Substitutions in a nanobody directed at a helix-turn-helix protein

The target was a helix-turn-helix protein, represented by this sequence: MRAARIAHSERLRRVAALLADGRPRTTMDIVRAANVCAVNSIIAELRANGWRIACQRQGDTWWYWIEREGA

The starting binder was a nanobody, numbered sequentially along its chain: QLQLVESGGGLVQAGGSLRLSCTASGSVRSMGWFRQGPGKEREFVAYIFMRSGNAYYADSVKGRFTISRDNAKNTLYLQMNSLKSEDTAVYYCAATYKGSREQGVWGKGTRVTVSS

A model of the two together, with the target as the first chain:
């Protein structure tokens, strides 16, 4: 695995760990707590890897949370 | 579009209790409550998966608030006990769709005022 993919995997892991308690968090909550920048890209990658991540818009703010259970 | 109708807000003295309700017009995967106090950002309160009943709470309300649902009525409840002045807020019902749609919906909100 190349160094760039390992570093990207670490950002994915940090965000997944932050969201793992199921508690909803805003984009800025994620930036600050997981030390990442491209939250939209990270959320998209987590979804592509099988994570179910709900979102909800409040004005210019987005909320994200992991939904561990199916339908 | 999925519609959410909240009720049960009102004025209550500190230490009192109140029960909020929210009815969804269609199939939902999870439902929850957020709140926005005067001059504050909206914050998470609790949510529940409708099928399993598994529930999650913000630390500030754990032990005092209980979220529940009634699948026959497609209705979400929030039992709020031991209310404090800092619980004063507009409480918004939120729901997520079944299936692949990731973006959920908000209700219009119901006002809760806790007087000291």
């Amino acid at each position: 695995m190349r160094a760039a993919r390992i570093a990207h995997s670490e950002r994915l892991r940090r965000v997944a760990a932050l969201l793992a308690d199921g508690r909803p968090r805003t984009t800025m909550d994620i930036v600050r707590a997981a030390n990442v920048c491209a939250v939209n890209s990270i959320i998209a990658e987590l979804r592509a890897n099988g994570w179910r991540i709900a979102c909800q818009r409040q004005g210019d703010t987005w909320w994200y949370w992991i939904e561990r259970e199916g339908a | 579009q999925l519609q959410l109708v909240e009720s049960g807000g009102g004025l209550v003295q500190a230490g009192g209790s109140l029960r909020l309700s929210c009815t969804a017009s269609g199939s939902v995967r999870s439902m929850g409550w957020f709140r926005q106090g005067p001059g504050k950002e909206r914050e998470f309160v609790a949510y529940i998966f409708m099928r399993s009943g598994n529930a999650y709470y913000a630390d500030s309300v754990k032990g005092r608030f209980t979220i529940s649902r009634d699948n026959a009525k497609n209705t979400l409840y929030l039992q709020m006990n031991s209310l404090k002045s800092e619980d004063t807020a507009v409480y918004y019902c939120a729901a997520t769709y079944k299936g692949s749609r990731e973006q959920g919906v908000w209700g219009k909100g119901t006002r809760v005022t806790v007087s000291s």

Nothing was measured experimentally; all structures and outcomes were computational predictions.

In the first trial, Phe49Tyr + Gln103Ile + Val105Asn ranked lower than the starting design, which served as the parent until a variant outranked it. In the parent, Phe49 lay against target Glu67 and Glu69, Gln103 against target Cys55 and Trp62, and the Val105 backbone hydrogen-bonded to target Gln56. The variant could not be placed reliably, so the loss could not be traced to one substitution.

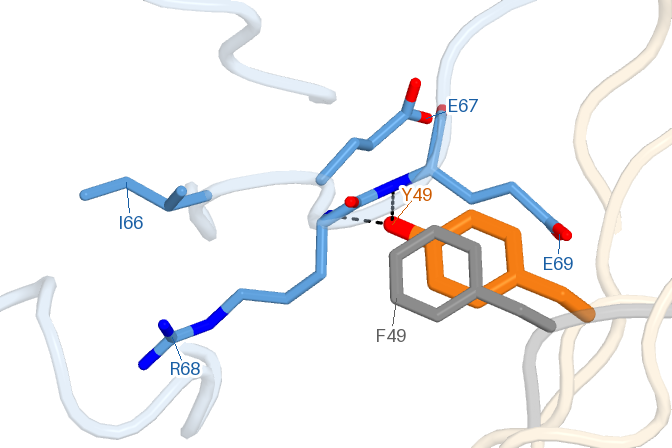
Binder Phe49Tyr near target Glu67, Arg68 and Glu69, with the old side chain gray, the new one orange and target residues blue. In every panel, a dashed line is a polar contact in that particular model; the discussion ignores those that don't recur across predictions.

Arg29Ala + Tyr56Gln + Gly104His brought a large predicted loss. Binder Arg29 had formed a salt bridge with target Glu67 and hydrogen bonds to the backbone of Glu67 and Glu69, which an alanine side chain cannot supply. Binder Tyr56 had only grazed target Asp21, while Gly104 had paired with the backbone of target Cys55. With no dependable model of the new complex, the missing arginine was only one possible cause.

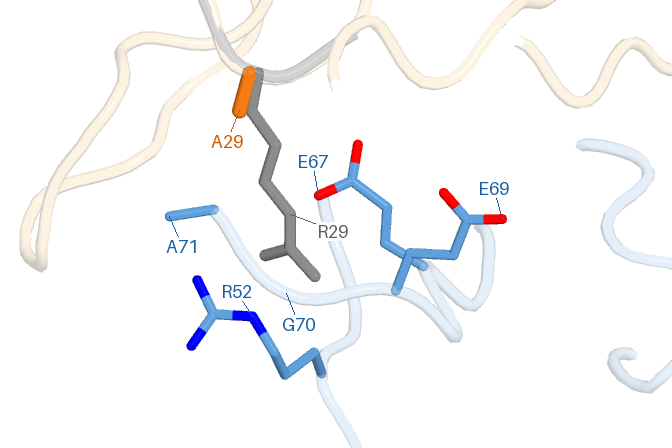
Binder Arg29Ala, overlaid on the parent's pose, near target Arg52, Glu67 and Glu69.

Computed binding went down with Gln103Val + Gly104Phe. Both original residues had contacted target Cys55, the glycine through a hydrogen bond between backbones. Glycine permits close approach and unusual backbone angles, so a bulky ring may have disturbed that pairing, although the variant's position remained uncertain.

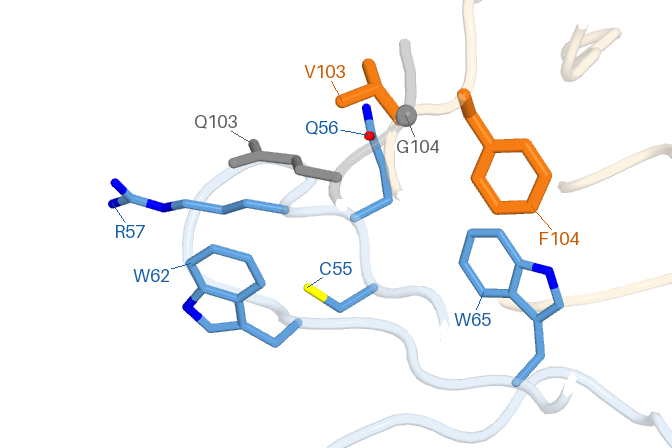
Binder Gln103Val + Gly104Phe beside target Cys55, Gln56 and Trp62.

Thr96Ser + Glu102Asn ranked about level with the parent and was not carried forward. Binder Ser96 kept the hydrogen bond to target Glu67 but lost threonine's packing against Trp65 and Glu67. Binder Asn102, like the glutamate, rested on target Arg47 and paired with the Cys55 backbone, and binder Gly104 gained a backbone hydrogen bond to target Gln56. The negative charge at position 102 thus appeared dispensable in this setting.

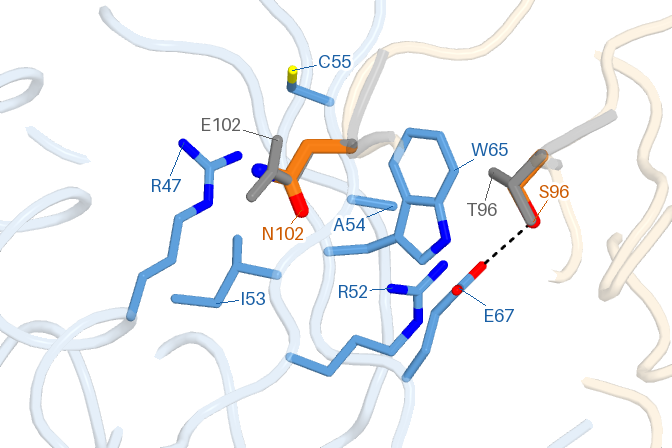
Binder Thr96Ser + Glu102Asn with target Arg47, Cys55, Trp65 and Glu67.

By the model, Arg29Tyr + Ala95Leu was far less likely to bind, and no trustworthy arrangement emerged. Tyrosine could not reproduce the salt bridge from binder Arg29 to target Glu67, and leucine added bulk where Ala95 had just brushed target Gln56. Both variants lacking Arg29 had now fared badly, suggesting a role for its charge, though neither changed it alone.

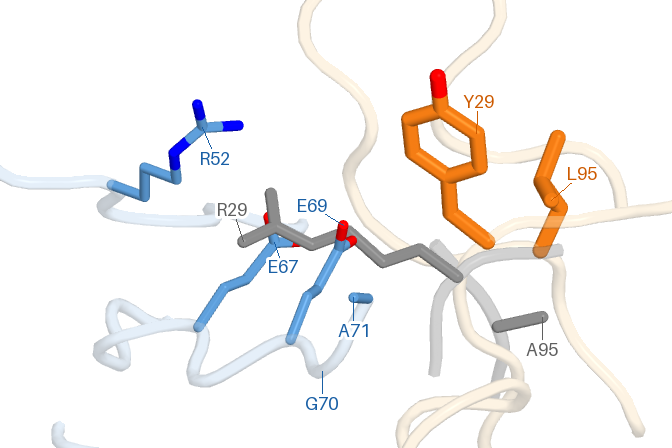
Binder Arg29Tyr + Ala95Leu, shown with target Arg52, Glu67 and Glu69.

The next trial, Ser52Lys + Glu102Ser + Gly104Glu, ranked far lower. Binder Ser52 had hydrogen-bonded to target Glu69, and Glu102 and Gly104 to the backbone of target Cys55. Lysine might seem suited to a nearby glutamate, but it is much longer than serine, and the glycine was lost at the same time. The predicted complex was too uncertain to separate these effects.

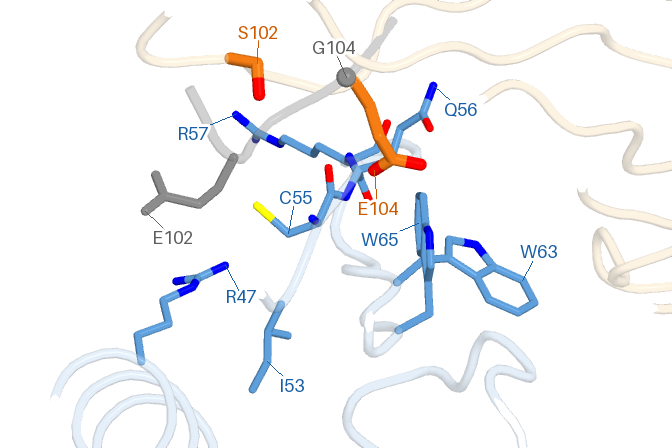
Binder Glu102Ser + Gly104Glu, overlaid on the parent's pose, near target Arg47, Cys55 and Gln56.

Met31Trp + Asn54Asp + Ser100Gly was expected to hurt binding greatly. Of the original residues, only Asn54 had touched the target steadily, packing against and hydrogen-bonding to its Glu69. Aspartate lacks the amide donor and would face a like charge, while the large tryptophan might have disturbed the binder's own loop. No reliable structure was available to check either idea.

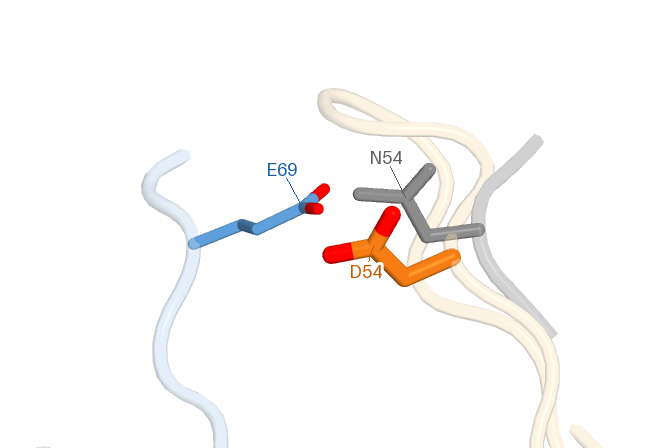
Binder Asn54Asp, overlaid on the parent's pose, beside target Glu69.

With Tyr47Phe + Thr96Asp, computed binding fell sharply, and the binder found no convincing placement. Binder Tyr47 and Thr96 had both leaned on target Trp65, and Thr96 had also hydrogen-bonded to target Glu67. A carboxylate between an aromatic ring and another acid was probably unfavorable, though removal of the tyrosine hydroxyl may have contributed.

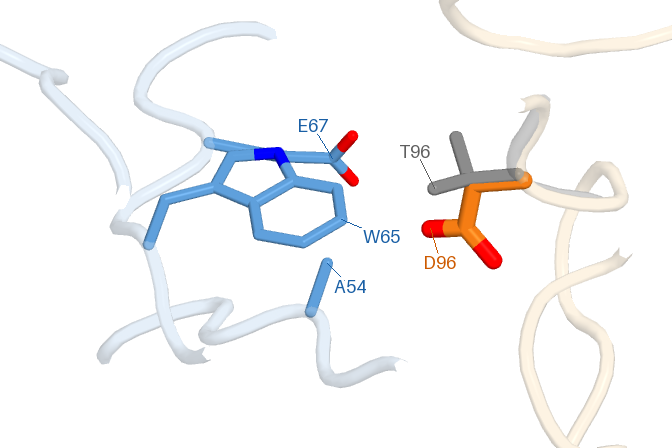
Binder Thr96Asp, overlaid on the parent's pose, near target Ala54, Trp65 and Glu67.

Phe49Tyr + Thr96Leu brought a large predicted gain and became the parent. Where Phe49 had lain against target Glu67 and Glu69, Tyr49 lay against Arg68 and Glu69 and hydrogen-bonded to the Arg68 backbone. Leu96 gave up the hydrogen bond to target Glu67 but kept contact with Trp65, whose broad ring suits a nonpolar partner.

The binder also shifted on the target. Its Tyr56 came to rest on target Arg68, and target Arg23 gained a salt bridge with binder Asp59 and a hydrogen bond to the backbone of binder Tyr57. In exchange, binder Arg29 stopped packing against target Arg52 and Glu67, and binder Ser30 lost its hydrogen bond to Glu67. Phe49Tyr had also been part of the lower-ranked first trial, so it did not guarantee a gain, and the credit belonged to the pair.

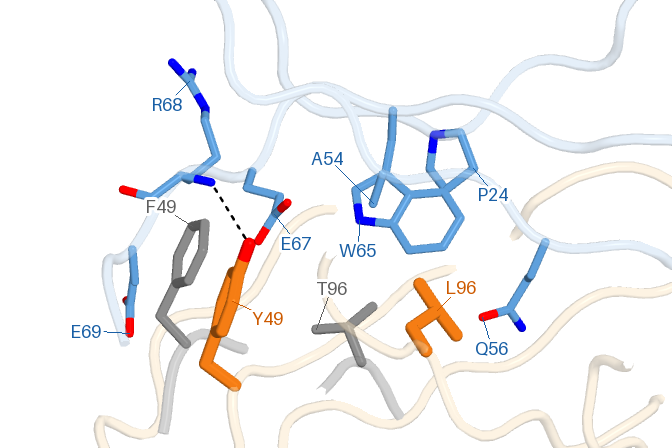
Binder Phe49Tyr + Thr96Leu with target Trp65, Glu67, Arg68 and Glu69.

Against this parent, Ala95Asn + Gly99Lys + Arg101Leu ranked far lower. The replaced residues had all hydrogen-bonded through their backbones: Ala95 to target Gln56, Gly99 to target Cys55 and Glu67, and Arg101 to target Cys55 and Arg57. Such bonds depend on loop shape, which larger side chains at 95 and 99 may have altered, but the new contacts could not be established.

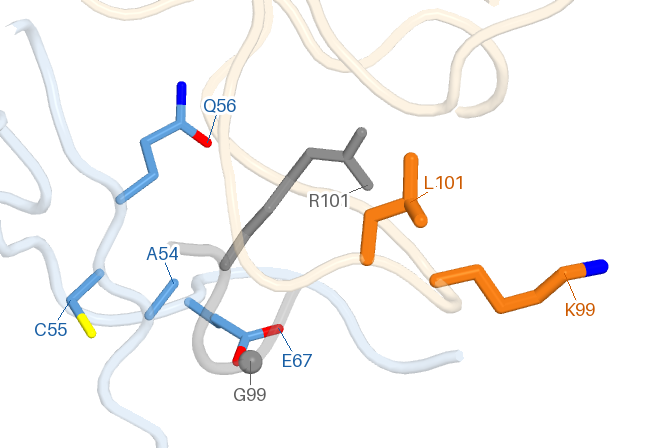
Binder Gly99Lys + Arg101Leu, overlaid on the parent's pose, near target Cys55, Gln56 and Glu67.

A large predicted loss followed Ala95Gly + Ser100Leu + Arg101Ile, leaving the binding geometry unresolved. A leucine side chain could not replace the hydrogen bond from binder Ser100 to target Arg47. Glycine at 95 may also have loosened the loop in which Ala95 and Arg101 had held the target strand from Cys55 to Arg57.

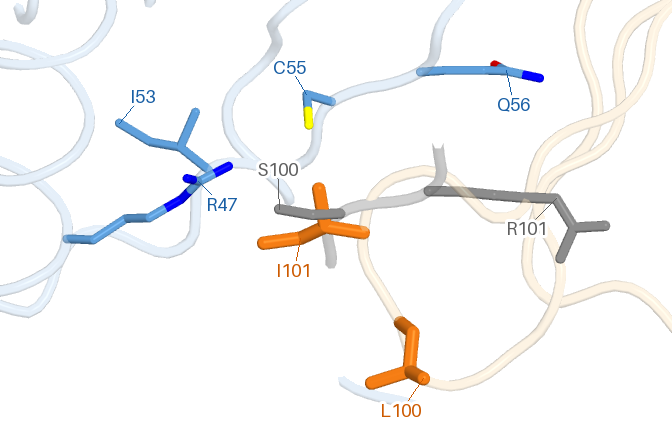
Binder Ser100Leu + Arg101Ile beside target Arg47, Ile53, Cys55 and Gln56.

Arg101Met + Gly104Ala made binding far less likely, by the model, and yielded no credible complex. Binder Arg101 had paired with the target strand through its backbone, which methionine could in principle also do, and Gly104 now only skimmed target Gln56 and Arg57. The contacts did not explain so large a loss.

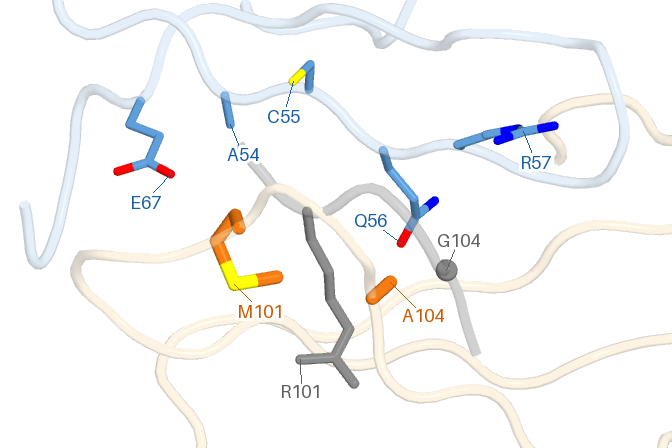
Binder Arg101Met + Gly104Ala near target Cys55, Gln56 and Arg57.

Computed binding dropped steeply with Tyr49Phe + Tyr97Lys + Gln103Leu. Restoring phenylalanine removed the hydroxyl with which binder Tyr49 had reached the backbone of target Arg68. Binder Tyr97 had made a backbone hydrogen bond to target Gln56, whereas Gln103 had hardly met target Arg57. The result was consistent with a useful hydroxyl at 49, but the accompanying substitutions and an uncertain placement left this unproven.

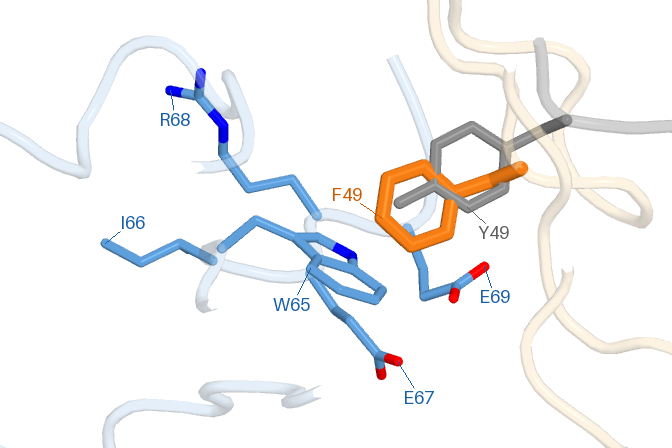
Binder Tyr49Phe beside target Glu67, Arg68 and Glu69.

Ser52Thr + Tyr97Asn + Arg101Lys ranked far below the parent. Binder Ser52 had hydrogen-bonded to target Glu69, and the backbones of Tyr97 and Arg101 to the target strand around Gln56. The variant retained both the hydroxyl at 52 and the positive charge at 101, yet could not be positioned with confidence, and the old contacts offered no clear reason.

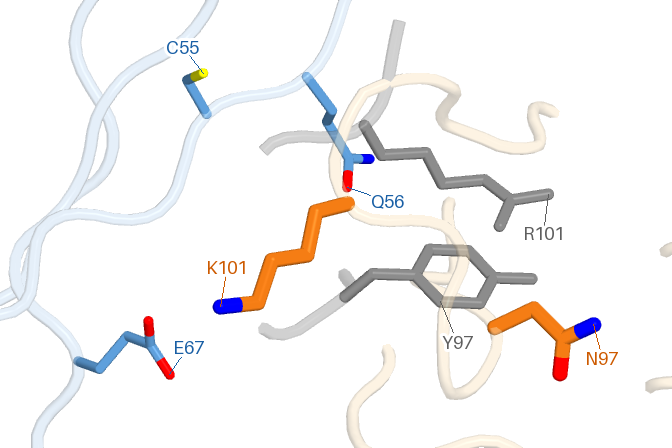
Binder Tyr97Asn + Arg101Lys, overlaid on the parent's pose, near target Cys55, Gln56 and Glu67.

Ser52Arg + Tyr56Asp was expected to hurt considerably. The serine had hydrogen-bonded to target Glu69 and the tyrosine had lain against target Arg68, so each substitution offered its neighbor an opposite charge. No well-defined complex resulted, which suggested that side-chain size and shape mattered more than charge matching at one or both sites.

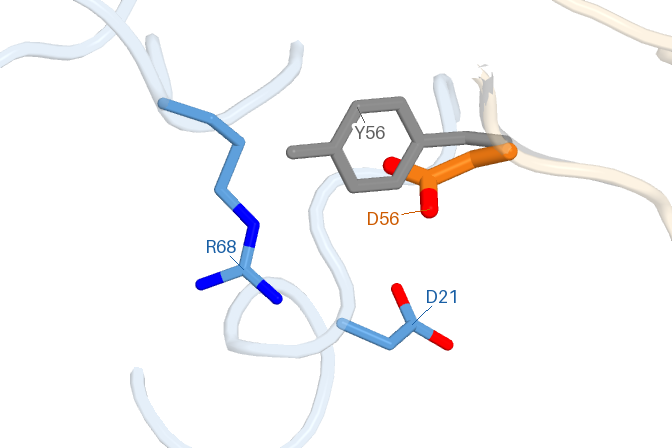
Binder Tyr56Asp, overlaid on the parent's pose, near target Asp21 and Arg68.

Lys98Tyr + Ser100Gly + Arg101Tyr gave a predicted loss. Binder Tyr98 removed a positive charge near target Arg52 and packed against Arg52, Ala54 and Glu67, while binder Tyr49 gained contacts with Glu67. However, Gly100 lost serine's hydrogen bond to target Arg47, and Tyr101 merely brushed target Cys55 and Trp62, without the earlier backbone pairing. These losses apparently outweighed the added packing.

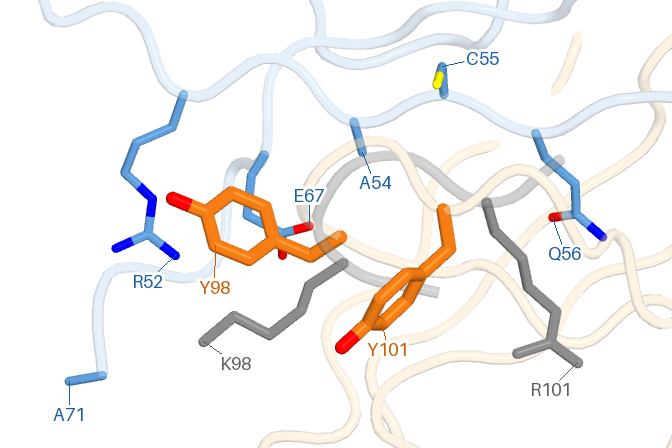
Binder Lys98Tyr + Arg101Tyr with target Arg52, Ala54, Cys55 and Glu67.

With Lys98Asp + Ser100Thr + Arg101Ile, computed binding went up, and the variant became the parent. Neither Asp98 nor Thr100 touched the target steadily, so both the like-charge encounter with its Arg52 and the hydrogen bond to its Arg47 disappeared. Binder Ile101 kept the backbone bond to target Cys55, lost that to Arg57, and settled against Arg52, Ala54 and Glu67. Elsewhere, binder Tyr49 gained a hydrogen bond to target Glu67, and binder Arg29 and Arg42 gained packing against target Glu67 and Trp63, respectively.

Reduced repulsion and compact nonpolar packing with the Cys55 bond intact plausibly explained the gain. Arg101Ile had ranked far lower alongside Ala95Gly + Ser100Leu, however, so any benefit seemed to depend on the surrounding loop.

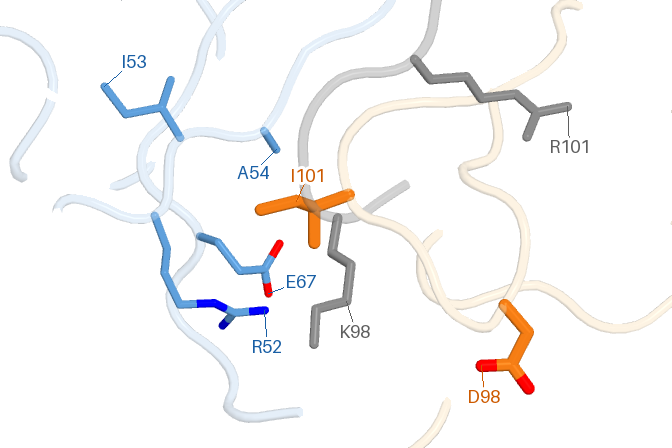
Binder Lys98Asp + Arg101Ile near target Arg52, Ala54 and Glu67, with the previous binder overlaid on the new pose.

Tyr49Lys + Ile101Tyr ranked far lower than the new parent. Binder Lys49 made no stable contact, despite the nearby acids, where tyrosine had engaged target Glu67, Arg68 and Glu69. Binder Tyr101 again only grazed target Cys55 and Trp62, forfeiting isoleucine's packing and backbone bond, perhaps because the ring did not fit. The binder shifted, its Arg29 lost the salt bridge to target Glu67, and its Asp98 moved against that same acid. A backbone hydrogen bond from binder Tyr97 to target Gln56 returned but evidently did not compensate.

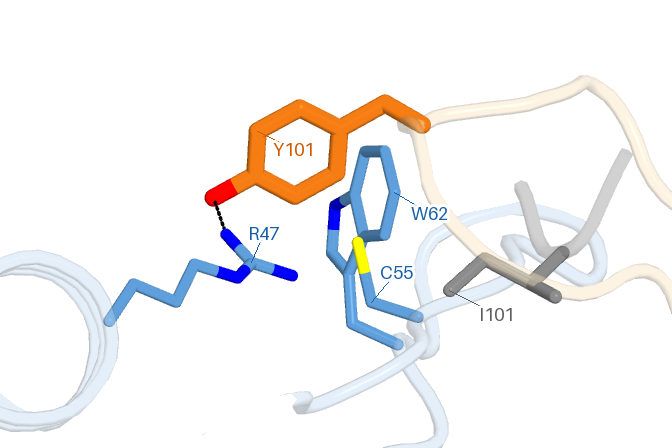
Binder Ile101Tyr near target Arg47, Cys55 and Trp62, with the parent overlaid on the new pose.

The best design overall carried Phe49Tyr + Thr96Leu + Lys98Asp + Ser100Thr + Arg101Ile. It ranked far higher than the start, and its interface was predicted with moderate confidence. Its sequence was: QLQLVESGGGLVQAGGSLRLSCTASGSVRSMGWFRQGPGKEREFVAYIYMRSGNAYYADSVKGRFTISRDNAKNTLYLQMNSLKSEDTAVYYCAALYDGTIEQGVWGKGTRVTVSS

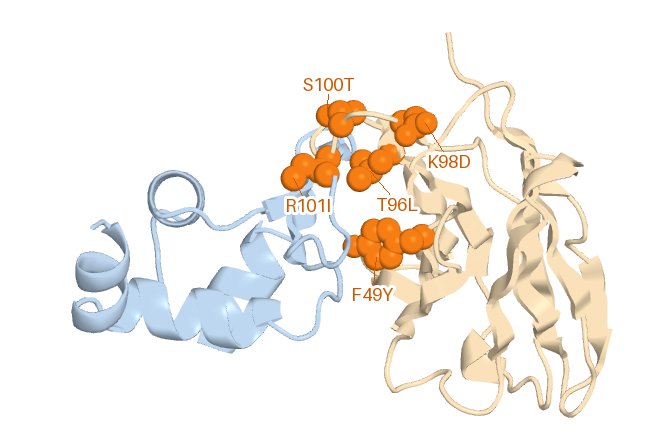
The whole final complex, with the target pale blue, the binder pale orange and side chains that differ from the start as orange spheres.

Taken together, the predictions favored a binder that met target Glu67 to Glu69 with a salt bridge from Arg29, a ring and hydroxyl from Tyr49, small hydrogen-bond donors at 52 and 54, and packing from Tyr56. Along the target strands, they favored aliphatic side chains: binder Leu96 against Gln56 and Trp65, and binder Ile101 against Arg52 and Ala54, its backbone paired with Cys55. Binder Phe34, Phe44 and Trp106, never varied, covered the target surface around Pro24, Gln58 and Trp63.

The predictions disfavored variants with lysine at binder position 49, tyrosine at 101, long basic residues at 52, aspartate at 54, 56 or 96, or replacements of Arg29, Ala95, Gly99 or Gly104. Because substitutions always came in groups, these preferences remained inferences. Their common theme was that close fit and preserved backbone pairing were favored over simply placing an opposite charge beside a charged target residue.